Interviewer: The target is a bacterial carrier domain-containing protein, or possibly one domain of it: MDAPELDSYIRRKFAEHAEVPEDELFQSGVTLADVVGRSPRMTNSIDLMESFARTANSLRKDHGIRVRLPALPLDTPLTEVVALFLAECERQQPGAVA

The starting design is an 89-residue minibinder: SSEFSSELAELIRILEAFRDLFERLDNGEISREKARKEKRELKKALRAFEKFSDFKSFEGLRAFEDEDDIADLINIIEFLLRFMEAELQ

Co-folded model of the target and the binder:
């Protein structure tokens, strides 16, 4: 699976687990704190981290990719977190450049 | 299957204890020093569970149909633990 396909997969899965439409999540300048405020399910940042953990679980089950994220400040752009997911996916596909 | 249900219950207990700890820390209802101690105990509980689970896998004793649920829960708790460690620095 190439990088654009993985990017689309990660965005879709996170939106599914967060229960927020993808187009509302991935607008310019949306931060992790904004995601918590926009989700009807999320009451705090731990719910946000659970959504990322579930996205990582989907990657492991569907593509055999194991992702661990560093601790990130809540003012981090959501797109930066997606980029971290992609960077880890790329690391686990040696020799592959998409 | 009753032992597998007990394993899921232990992981759920650890997850809910972690969520409760985070809420008390976020609301200022627990000092950072006490929160670090409680986080350490929850981390020990998770590690004890992981060691037991690895032992069963190595011994060929683990053939549970819900093995994905265990792995999923462990990963969720590990993500939350990493987040809490950063909050307590």
């Amino acid at each position: 699976m190439d990088a654009p396909e993985l990017d689309s997969y990660i965005r879709r899965k996170f939106a599914e687990h967060a229960e927020v439409p993808e187009d509302e999540l991935f607008q310019s300048g949306v931060t992790l704190a904004d995601v918590v405020g926009r989700s009807p399910r999320m009451t705090n940042s731990i719910d946000l981290m659970e959504s990322f953990a579930r996205t990582a679980n989907s990657l492991r089950k569907d593509h055999g990719i194991r992702v661990r994220l560093p601790a990130l400040p809540l003012d981090t752009p959501l797109t930066e977190v997606v980029a971290l997911f992609l960077a880890e996916c790329e690391r686990q596909q040696p020799g592959a450049v998409a | 299957s009753s032992e597998f249900s007990s394993e899921l219950a232990e992981l759920i207990r650890i997850l809910e204890a972690f969520r409760d700890l985070f809420e008390r820390l976020d609301n200022g209802e627990i000092s950072r020093e006490k929160a670090r101690k409680e986080k350490r105990e929850l981390k020990k509980a998770l590690r004890a569970f992981e060691k037991f689970s690895d032992f069963k896998s190595f011994e060929g004793l683990r053939a549970f149909e819900d093995e994905d649920d265990i792995a999923d829960l462990i990963n969720i708790i590990e993500f939350l633990l990493r987040f809490m460690e950063a909050e307590l620095q």

Where do they meet?

Designer: Along a helical stretch of the target from Ser45 to Lys61, with nearby loop residues such as Asn44, Arg68 and Leu69. The binder's third helix supplies most of the contacts, and its first helix reaches the end around Ile46. All structures and binding effects here are computed, and only experiments could confirm them.

Interviewer: Is p.Phe83His likely to gain or lose affinity?

Designer: Likely to gain a great deal. On the binder's third helix, Phe83 rests against the target's Ser45 and Met49. Histidine keeps both contacts and adds a hydrogen bond to Ser45, so a polar ring seems to suit this partly polar spot. Although the binder's Asn75 loses its hydrogen bond to the backbone of target Ala53, this variant becomes the baseline.

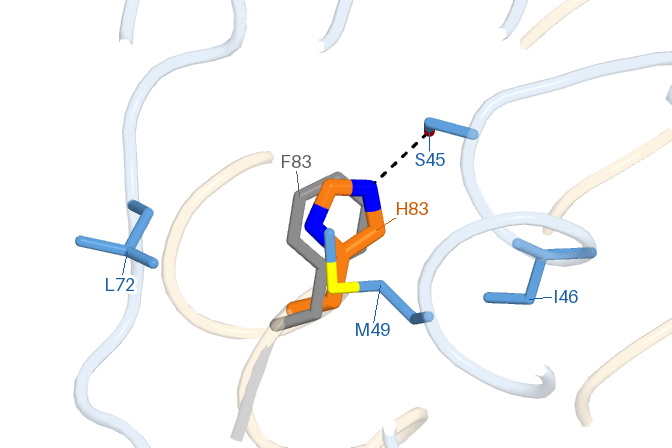
The p.Phe83His swap beside target Ser45, Ile46 and Met49, with the old side chain gray, the new one orange and target residues blue. Dashes in these pictures mark polar contacts in a single prediction; a bond that most other predictions lack is treated as absent in the text.

Interviewer: Does p.Arg19Phe/p.Asp72Phe improve binding?

Designer: No, a large predicted regression, with no reliable placement on the target. Arg19, on the first helix, forms salt bridges with the target's Asp47 and Glu50. Asp72, on the third, forms them with the target's Arg60 and Lys61. Phenylalanine can replace neither charge, though the two effects can't be separated.

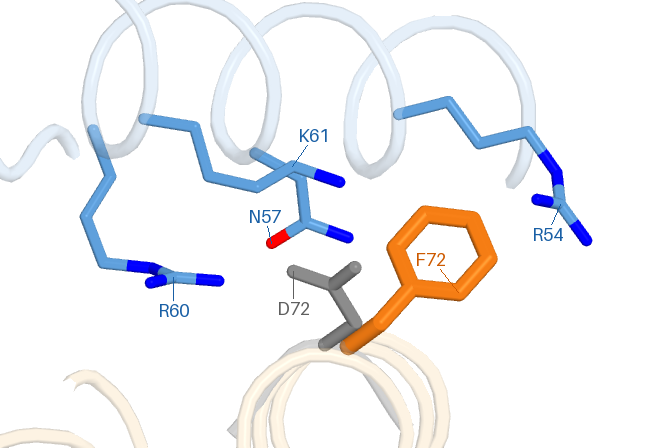
The p.Asp72Phe swap, laid onto the earlier pose, near target Asn57, Arg60 and Lys61.

Interviewer: How would p.Phe22Tyr/p.Phe79Asp change engagement?

Designer: It sharply weakens predicted engagement, leaving the binding mode uncertain. Phe22, on the first helix, touches the target's Asn44 and Ile46. Phe79, on the third, lies among the target's Phe52, Ala53, Ala56, Arg68 and Leu69. Burying a charge in that mostly nonpolar pocket could be costly, but the hydroxyl added at 22 may also matter.

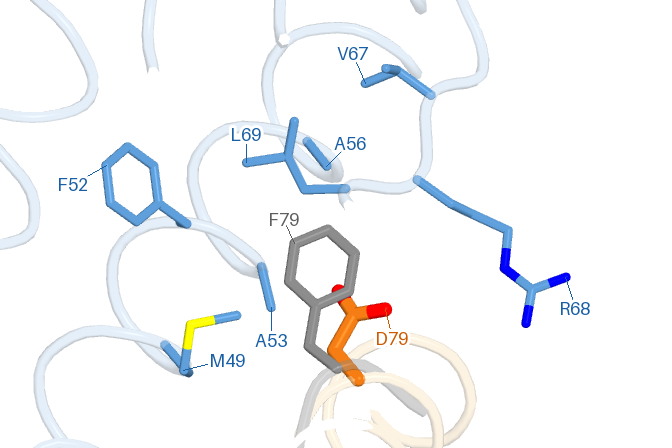
The p.Phe79Asp swap among target Phe52, Ala53, Ala56 and Leu69.

Interviewer: Would p.Ile76Lys/p.Phe79Leu gain or lose affinity?

Designer: Likely to lose heavily, and no convincing complex emerges. Ile76, on the third helix, sits against the target's Glu50, Ala53 and Arg54. Lysine would put a positive charge near that arginine, while leucine changes the shape presented to the neighboring pocket. Either could be responsible.

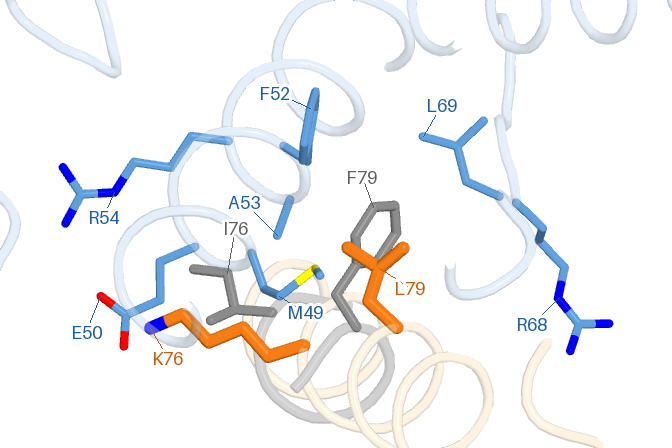
The p.Ile76Lys/p.Phe79Leu swaps near target Glu50, Phe52, Ala53, Arg54 and Leu69.

Interviewer: Is p.Lys34Glu/p.Ile76Val an improvement?

Designer: No, a predicted regression. Valine, one carbon shorter, still touches the target's Glu50 and Ala53 but no longer reaches Arg54, while the binder's Arg19 picks up target Ile46. Position 34, on the second helix, has no lasting target contact either way. The lost reach is a plausible cause, although the charge reversal could contribute.

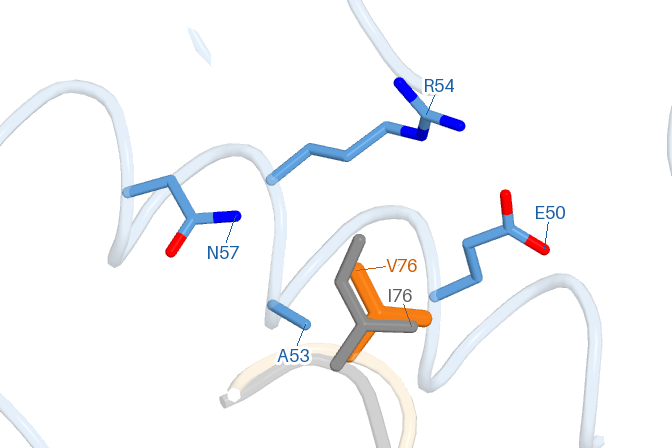
The p.Ile76Val swap beside target Glu50, Ala53 and Arg54.

Interviewer: What does p.Phe79Trp/p.His83Leu do to engagement?

Designer: It greatly weakens it in the prediction, with no dependable pose. Tryptophan may crowd the pocket that holds Phe79, and leucine cannot make the hydrogen bond that His83 offers the target's Ser45.

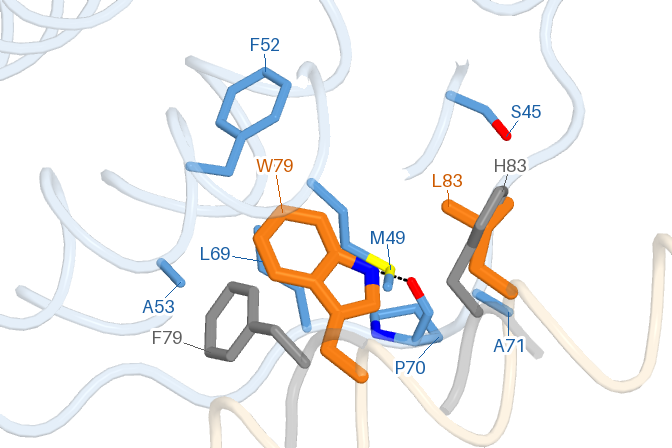
The p.Phe79Trp/p.His83Leu swaps near target Ser45, Met49, Phe52 and Leu69.

Interviewer: Is affinity likely to rise or fall with p.Asp72Glu?

Designer: Likely to fall a long way. Like aspartate, glutamate touches the target's Asn57 and makes a backbone hydrogen bond with it, but the salt bridges to Arg60 and Lys61 disappear. The binder's Phe79 also loses target Ala56. The charge is unchanged, so the extra carbon apparently puts it in the wrong place.

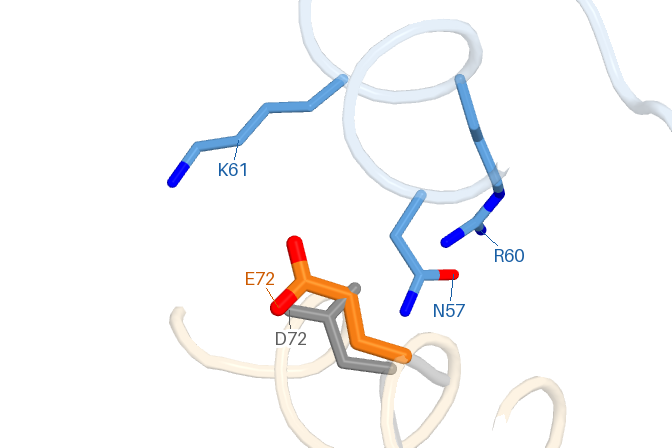
The p.Asp72Glu swap beside target Asn57, Arg60 and Lys61.

Interviewer: Does p.Phe22Ile/p.Phe79His bind better?

Designer: No, it is predicted to bind far worse and cannot be placed with confidence. Isoleucine removes the flat ring lying against the target's Asn44 and Ile46, and histidine brings polar nitrogens into the pocket by Phe52 and Leu69. Neither swap can take the blame alone.

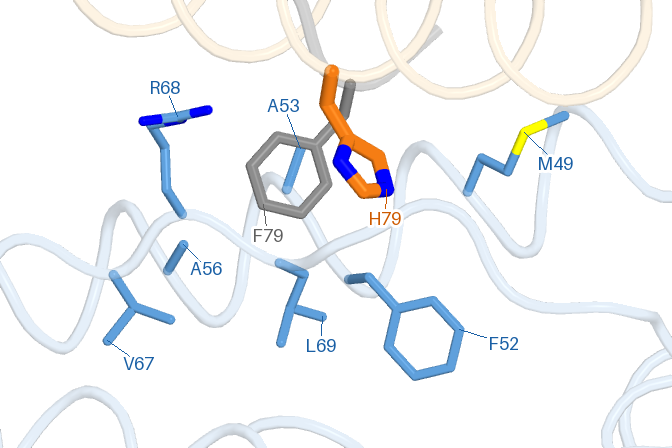
The p.Phe79His swap among target Phe52, Ala53, Ala56 and Leu69.

Interviewer: How would p.Arg82Tyr affect engagement?

Designer: It severely weakens modelled engagement, and the pose becomes unreliable. Arg82, on the third helix, sits near the target's Arg68, a possible repulsion. But in the baseline it also hydrogen-bonds to the backbone of target Leu69 and touches Pro70. A rigid tyrosine probably cannot reproduce that fit to the loop.

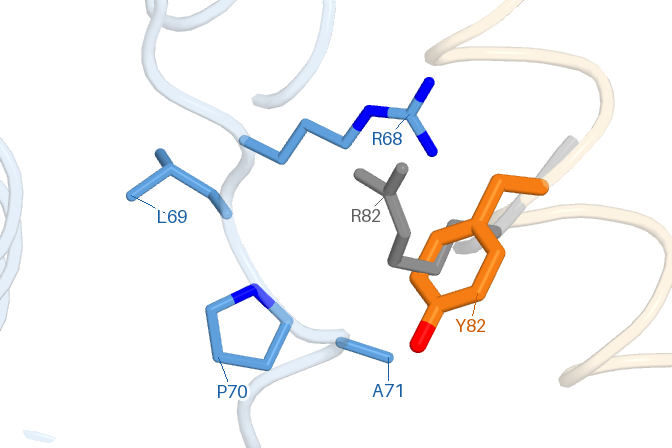
The p.Arg82Tyr swap beside target Arg68, Leu69, Pro70 and Ala71.

Interviewer: Should p.Arg19Lys/p.Phe79Asp gain or lose affinity?

Designer: Likely to lose a lot, with no trustworthy pose. Lysine preserves the positive charge facing the target's Asp47 and Glu50, so suspicion falls more on aspartate entering a nonpolar pocket, though that remains an inference.

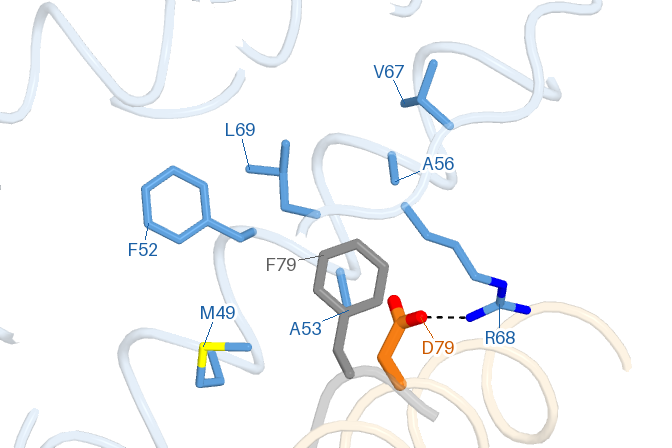
The p.Phe79Asp swap near target Met49, Phe52, Ala53 and Leu69.

Interviewer: Does p.Ile76Ala represent an improvement?

Designer: No, a large predicted regression, without a settled binding mode. Alanine is probably too short to cover the target's Glu50, Ala53 and Arg54 as isoleucine does. This single swap supports the idea that position 76 needs enough nonpolar bulk.

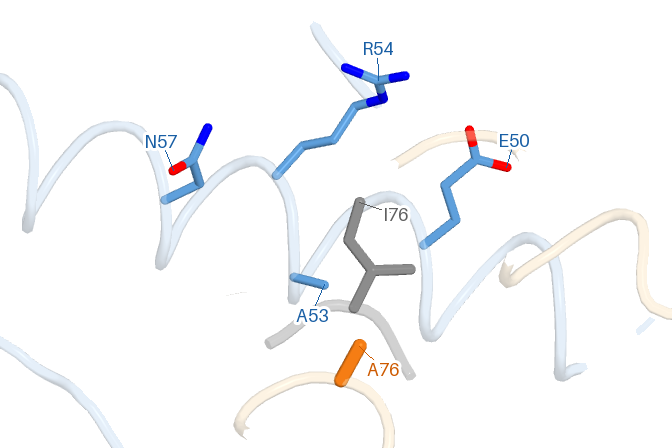
The p.Ile76Ala swap beside target Glu50, Ala53 and Arg54.

Interviewer: How does engagement respond to p.Arg19Ile/p.Phe79Asn?

Designer: It is predicted to weaken drastically, and the binder's position is unclear. Isoleucine gives up the salt bridges to the target's Asp47 and Glu50. Asparagine puts an amide where the phenyl ring meets mostly nonpolar neighbors. Both could hurt.

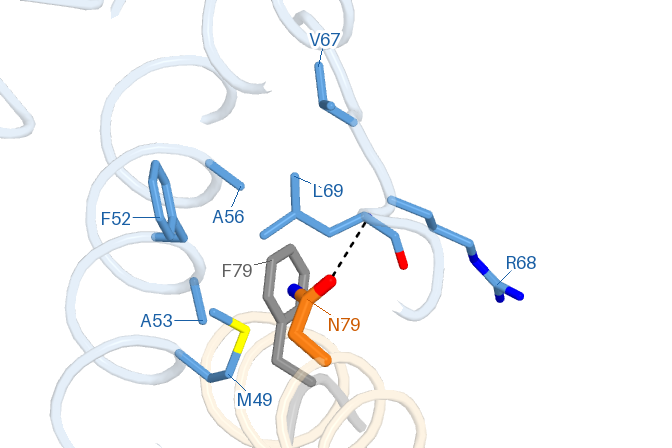
The p.Phe79Asn swap among target Phe52, Ala53, Ala56 and Leu69.

Interviewer: Would you expect a gain or loss from p.Phe22Leu/p.Asp72His?

Designer: A large loss of predicted affinity, with no credible docking. Leucine stays hydrophobic but offers the target's Asn44 and Ile46 a different shape. Histidine lacks the negative charge that pairs with the target's Arg60 and Lys61. Their separate effects are unknown.

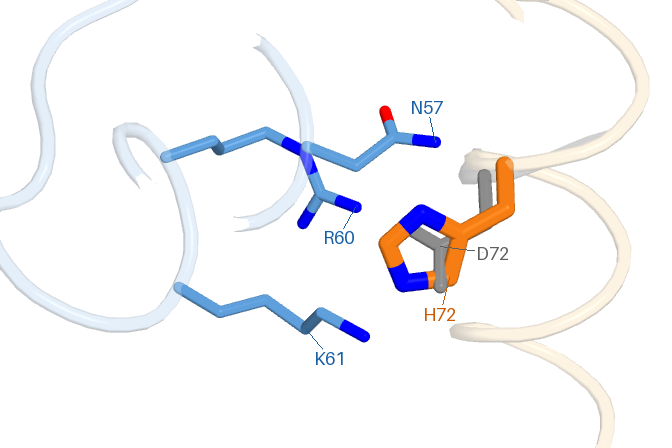
The p.Asp72His swap, laid onto the earlier pose, beside target Asn57, Arg60 and Lys61.

Interviewer: Does p.Lys56Leu/p.Phe79Ala improve binding?

Designer: No, predicted binding is about the same, so the baseline stays. The binder's position 56, on the second helix, makes no steady contact before or after. Alanine at 79 gives up the ring's packing and only grazes the target's Met49 and Ala53. Meanwhile the binder's Asn75 regains its bond to the Ala53 backbone, and its Arg82 settles against target Arg68. These may compensate, but the contacts don't fully explain the result. Phe79 seems replaceable here, and an underfilled pocket may cost less than an ill-fitting occupant.

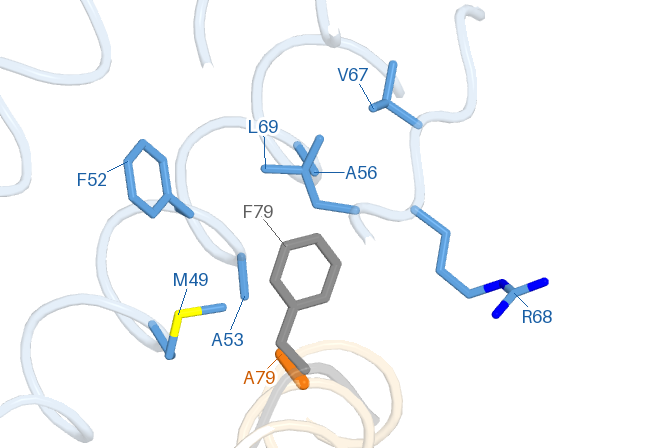
The p.Phe79Ala swap near target Met49, Phe52, Ala53 and Leu69.

Interviewer: How would p.Asp68Gln/p.Leu80Met change engagement?

Designer: It strengthens predicted engagement and becomes the new baseline. Both swaps are on the third helix. At binder position 68, a salt bridge to the target's Arg60 becomes a hydrogen bond, and contact with Lys61 remains. Methionine keeps leucine's contacts with target Ile46 and Glu50 but loses Met49. Its flexibility might ease the fit, but these contacts don't account for the gain or show which swap provides it.

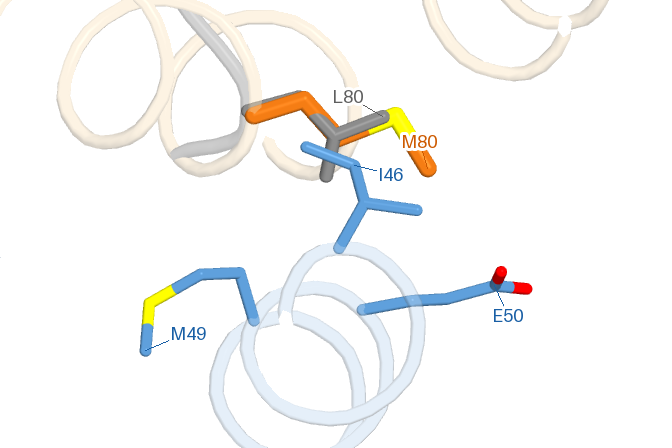
The p.Leu80Met swap beside target Ile46, Met49 and Glu50.

Interviewer: Is p.Asp72Tyr likely to gain or lose affinity?

Designer: Likely to lose substantially, and the complex is poorly defined. A bulky, neutral ring replaces the short acid beside the target's Asn57. Losing the salt bridges to Arg60 and Lys61 is a likely reason, perhaps along with crowding.

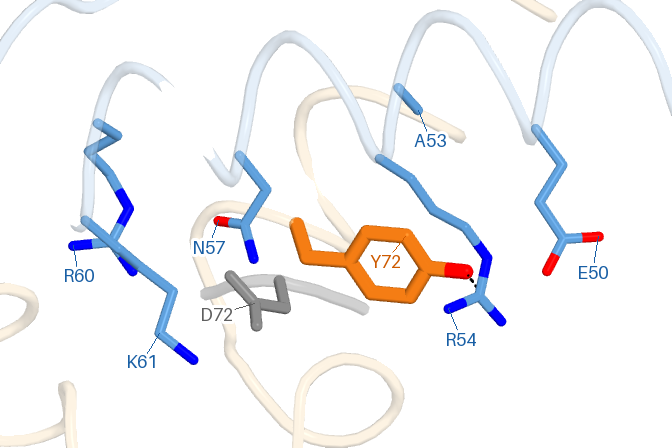
The p.Asp72Tyr swap near target Asn57, Arg60 and Lys61.

Interviewer: Is p.Asp72Gln/p.Ile76Tyr an improvement?

Designer: No, a steep predicted regression, with no secure placement. Glutamine is longer than aspartate and has no charge to offer the target's Arg60 and Lys61. Tyrosine may be too large for isoleucine's place against target Ala53 and Arg54. Either might be enough.

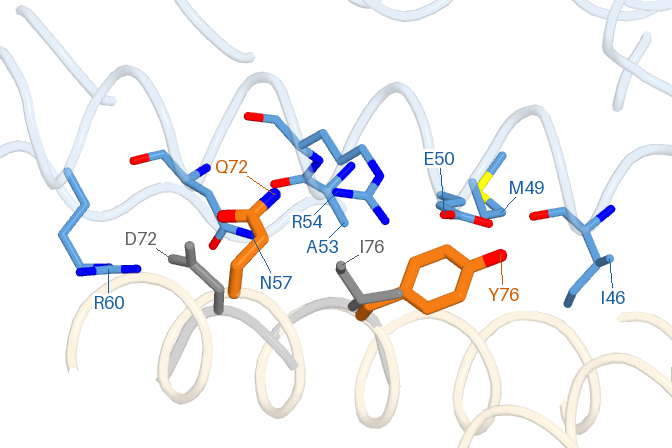
The p.Asp72Gln/p.Ile76Tyr swaps, laid onto the earlier pose, near target Glu50, Ala53, Arg54, Asn57 and Arg60.

Interviewer: What would p.Arg19Lys/p.Glu23Thr do to engagement?

Designer: It strengthens it in the model, and this becomes the baseline. Lysine keeps the salt bridges to the target's Asp47 and Glu50 and adds packing against Ile46. One turn along the first helix, Glu23 only brushes target Asn44, whereas threonine hydrogen-bonds to it. Either new contact could help. Since lysine is tolerated here, aspartate at 79 looks more clearly like the problem in their earlier pairing.

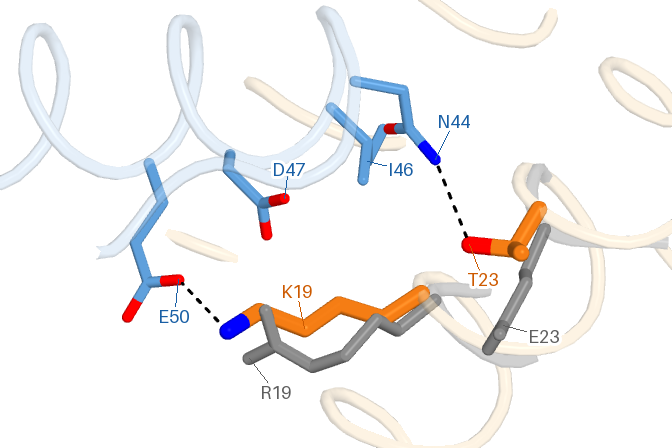
The p.Arg19Lys/p.Glu23Thr swaps beside target Asn44, Ile46, Asp47 and Glu50.

Interviewer: Would p.Asp26Glu/p.Asp72Phe gain or lose affinity?

Designer: Likely to lose affinity. On the first helix, Asp26 hardly reaches the target's Asn44, while glutamate hydrogen-bonds to Ser45. Phenylalanine at 72 trades the salt bridges to Arg60 and Lys61 for packing against target Ala53, Arg54 and Asn57. The binder shifts, and its Arg62 and Ala63 form backbone hydrogen bonds with target Lys61. However, its Lys19 loses the bridge to Asp47, Thr23 its bond to Asn44, and Gln68 its contact with Lys61. The losses seem to outweigh the additions, so the baseline stays.

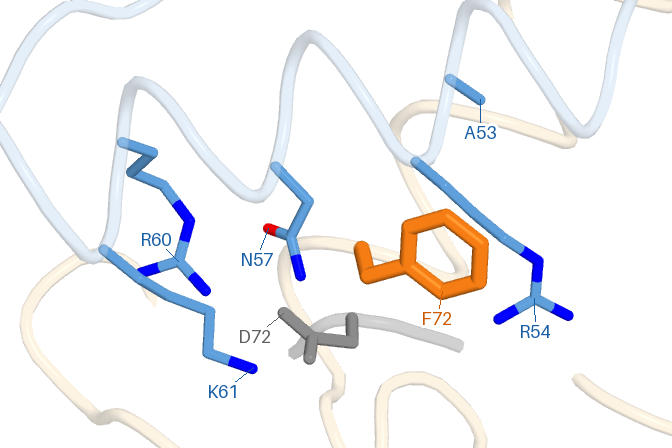
The p.Asp72Phe swap near target Ala53, Arg54, Asn57, Arg60 and Lys61.

Interviewer: Which design comes out best overall?

Designer: The one carrying p.Arg19Lys/p.Glu23Thr/p.Asp68Gln/p.Leu80Met/p.Phe83His. It is predicted to bind far better than the start, with a confidently modelled interface. Its sequence is: SSEFSSELAELIRILEAFKDLFTRLDNGEISREKARKEKRELKKALRAFEKFSDFKSFEGLRAFEDEQDIADLINIIEFMLRHMEAELQ

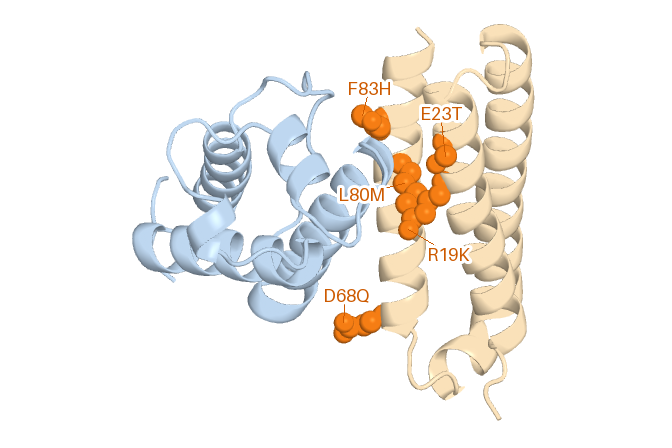
The whole final complex, with the target pale blue, the binder pale orange and side chains that differ from the start as orange spheres.

Interviewer: What does this target want from a binder?

Designer: The predictions favor a nonpolar center with well-placed polar groups at each end. At one end, aspartate at binder position 72 meets the target's Arg60 and Lys61. At the other, a positive residue at 19 meets target Asp47 and Glu50, and histidine at 83 hydrogen-bonds to Ser45. Between them, isoleucine at 76 covers target Ala53 and Arg54, with Phe22 and Met80 against Ile46. Arginine at 82 is worth keeping for the target's loop. Lys19, Thr23, Gln68 and Met80 are favored, but their gains appear only in pairs.

The predictions argue against lengthening or neutralizing Asp72, shrinking Ile76, or putting tyrosine at 82. Position 79 accepts phenylalanine and apparently alanine. Variants with polar residues, leucine or tryptophan there all fare poorly, though always alongside a second swap, so avoiding those is more tentative advice.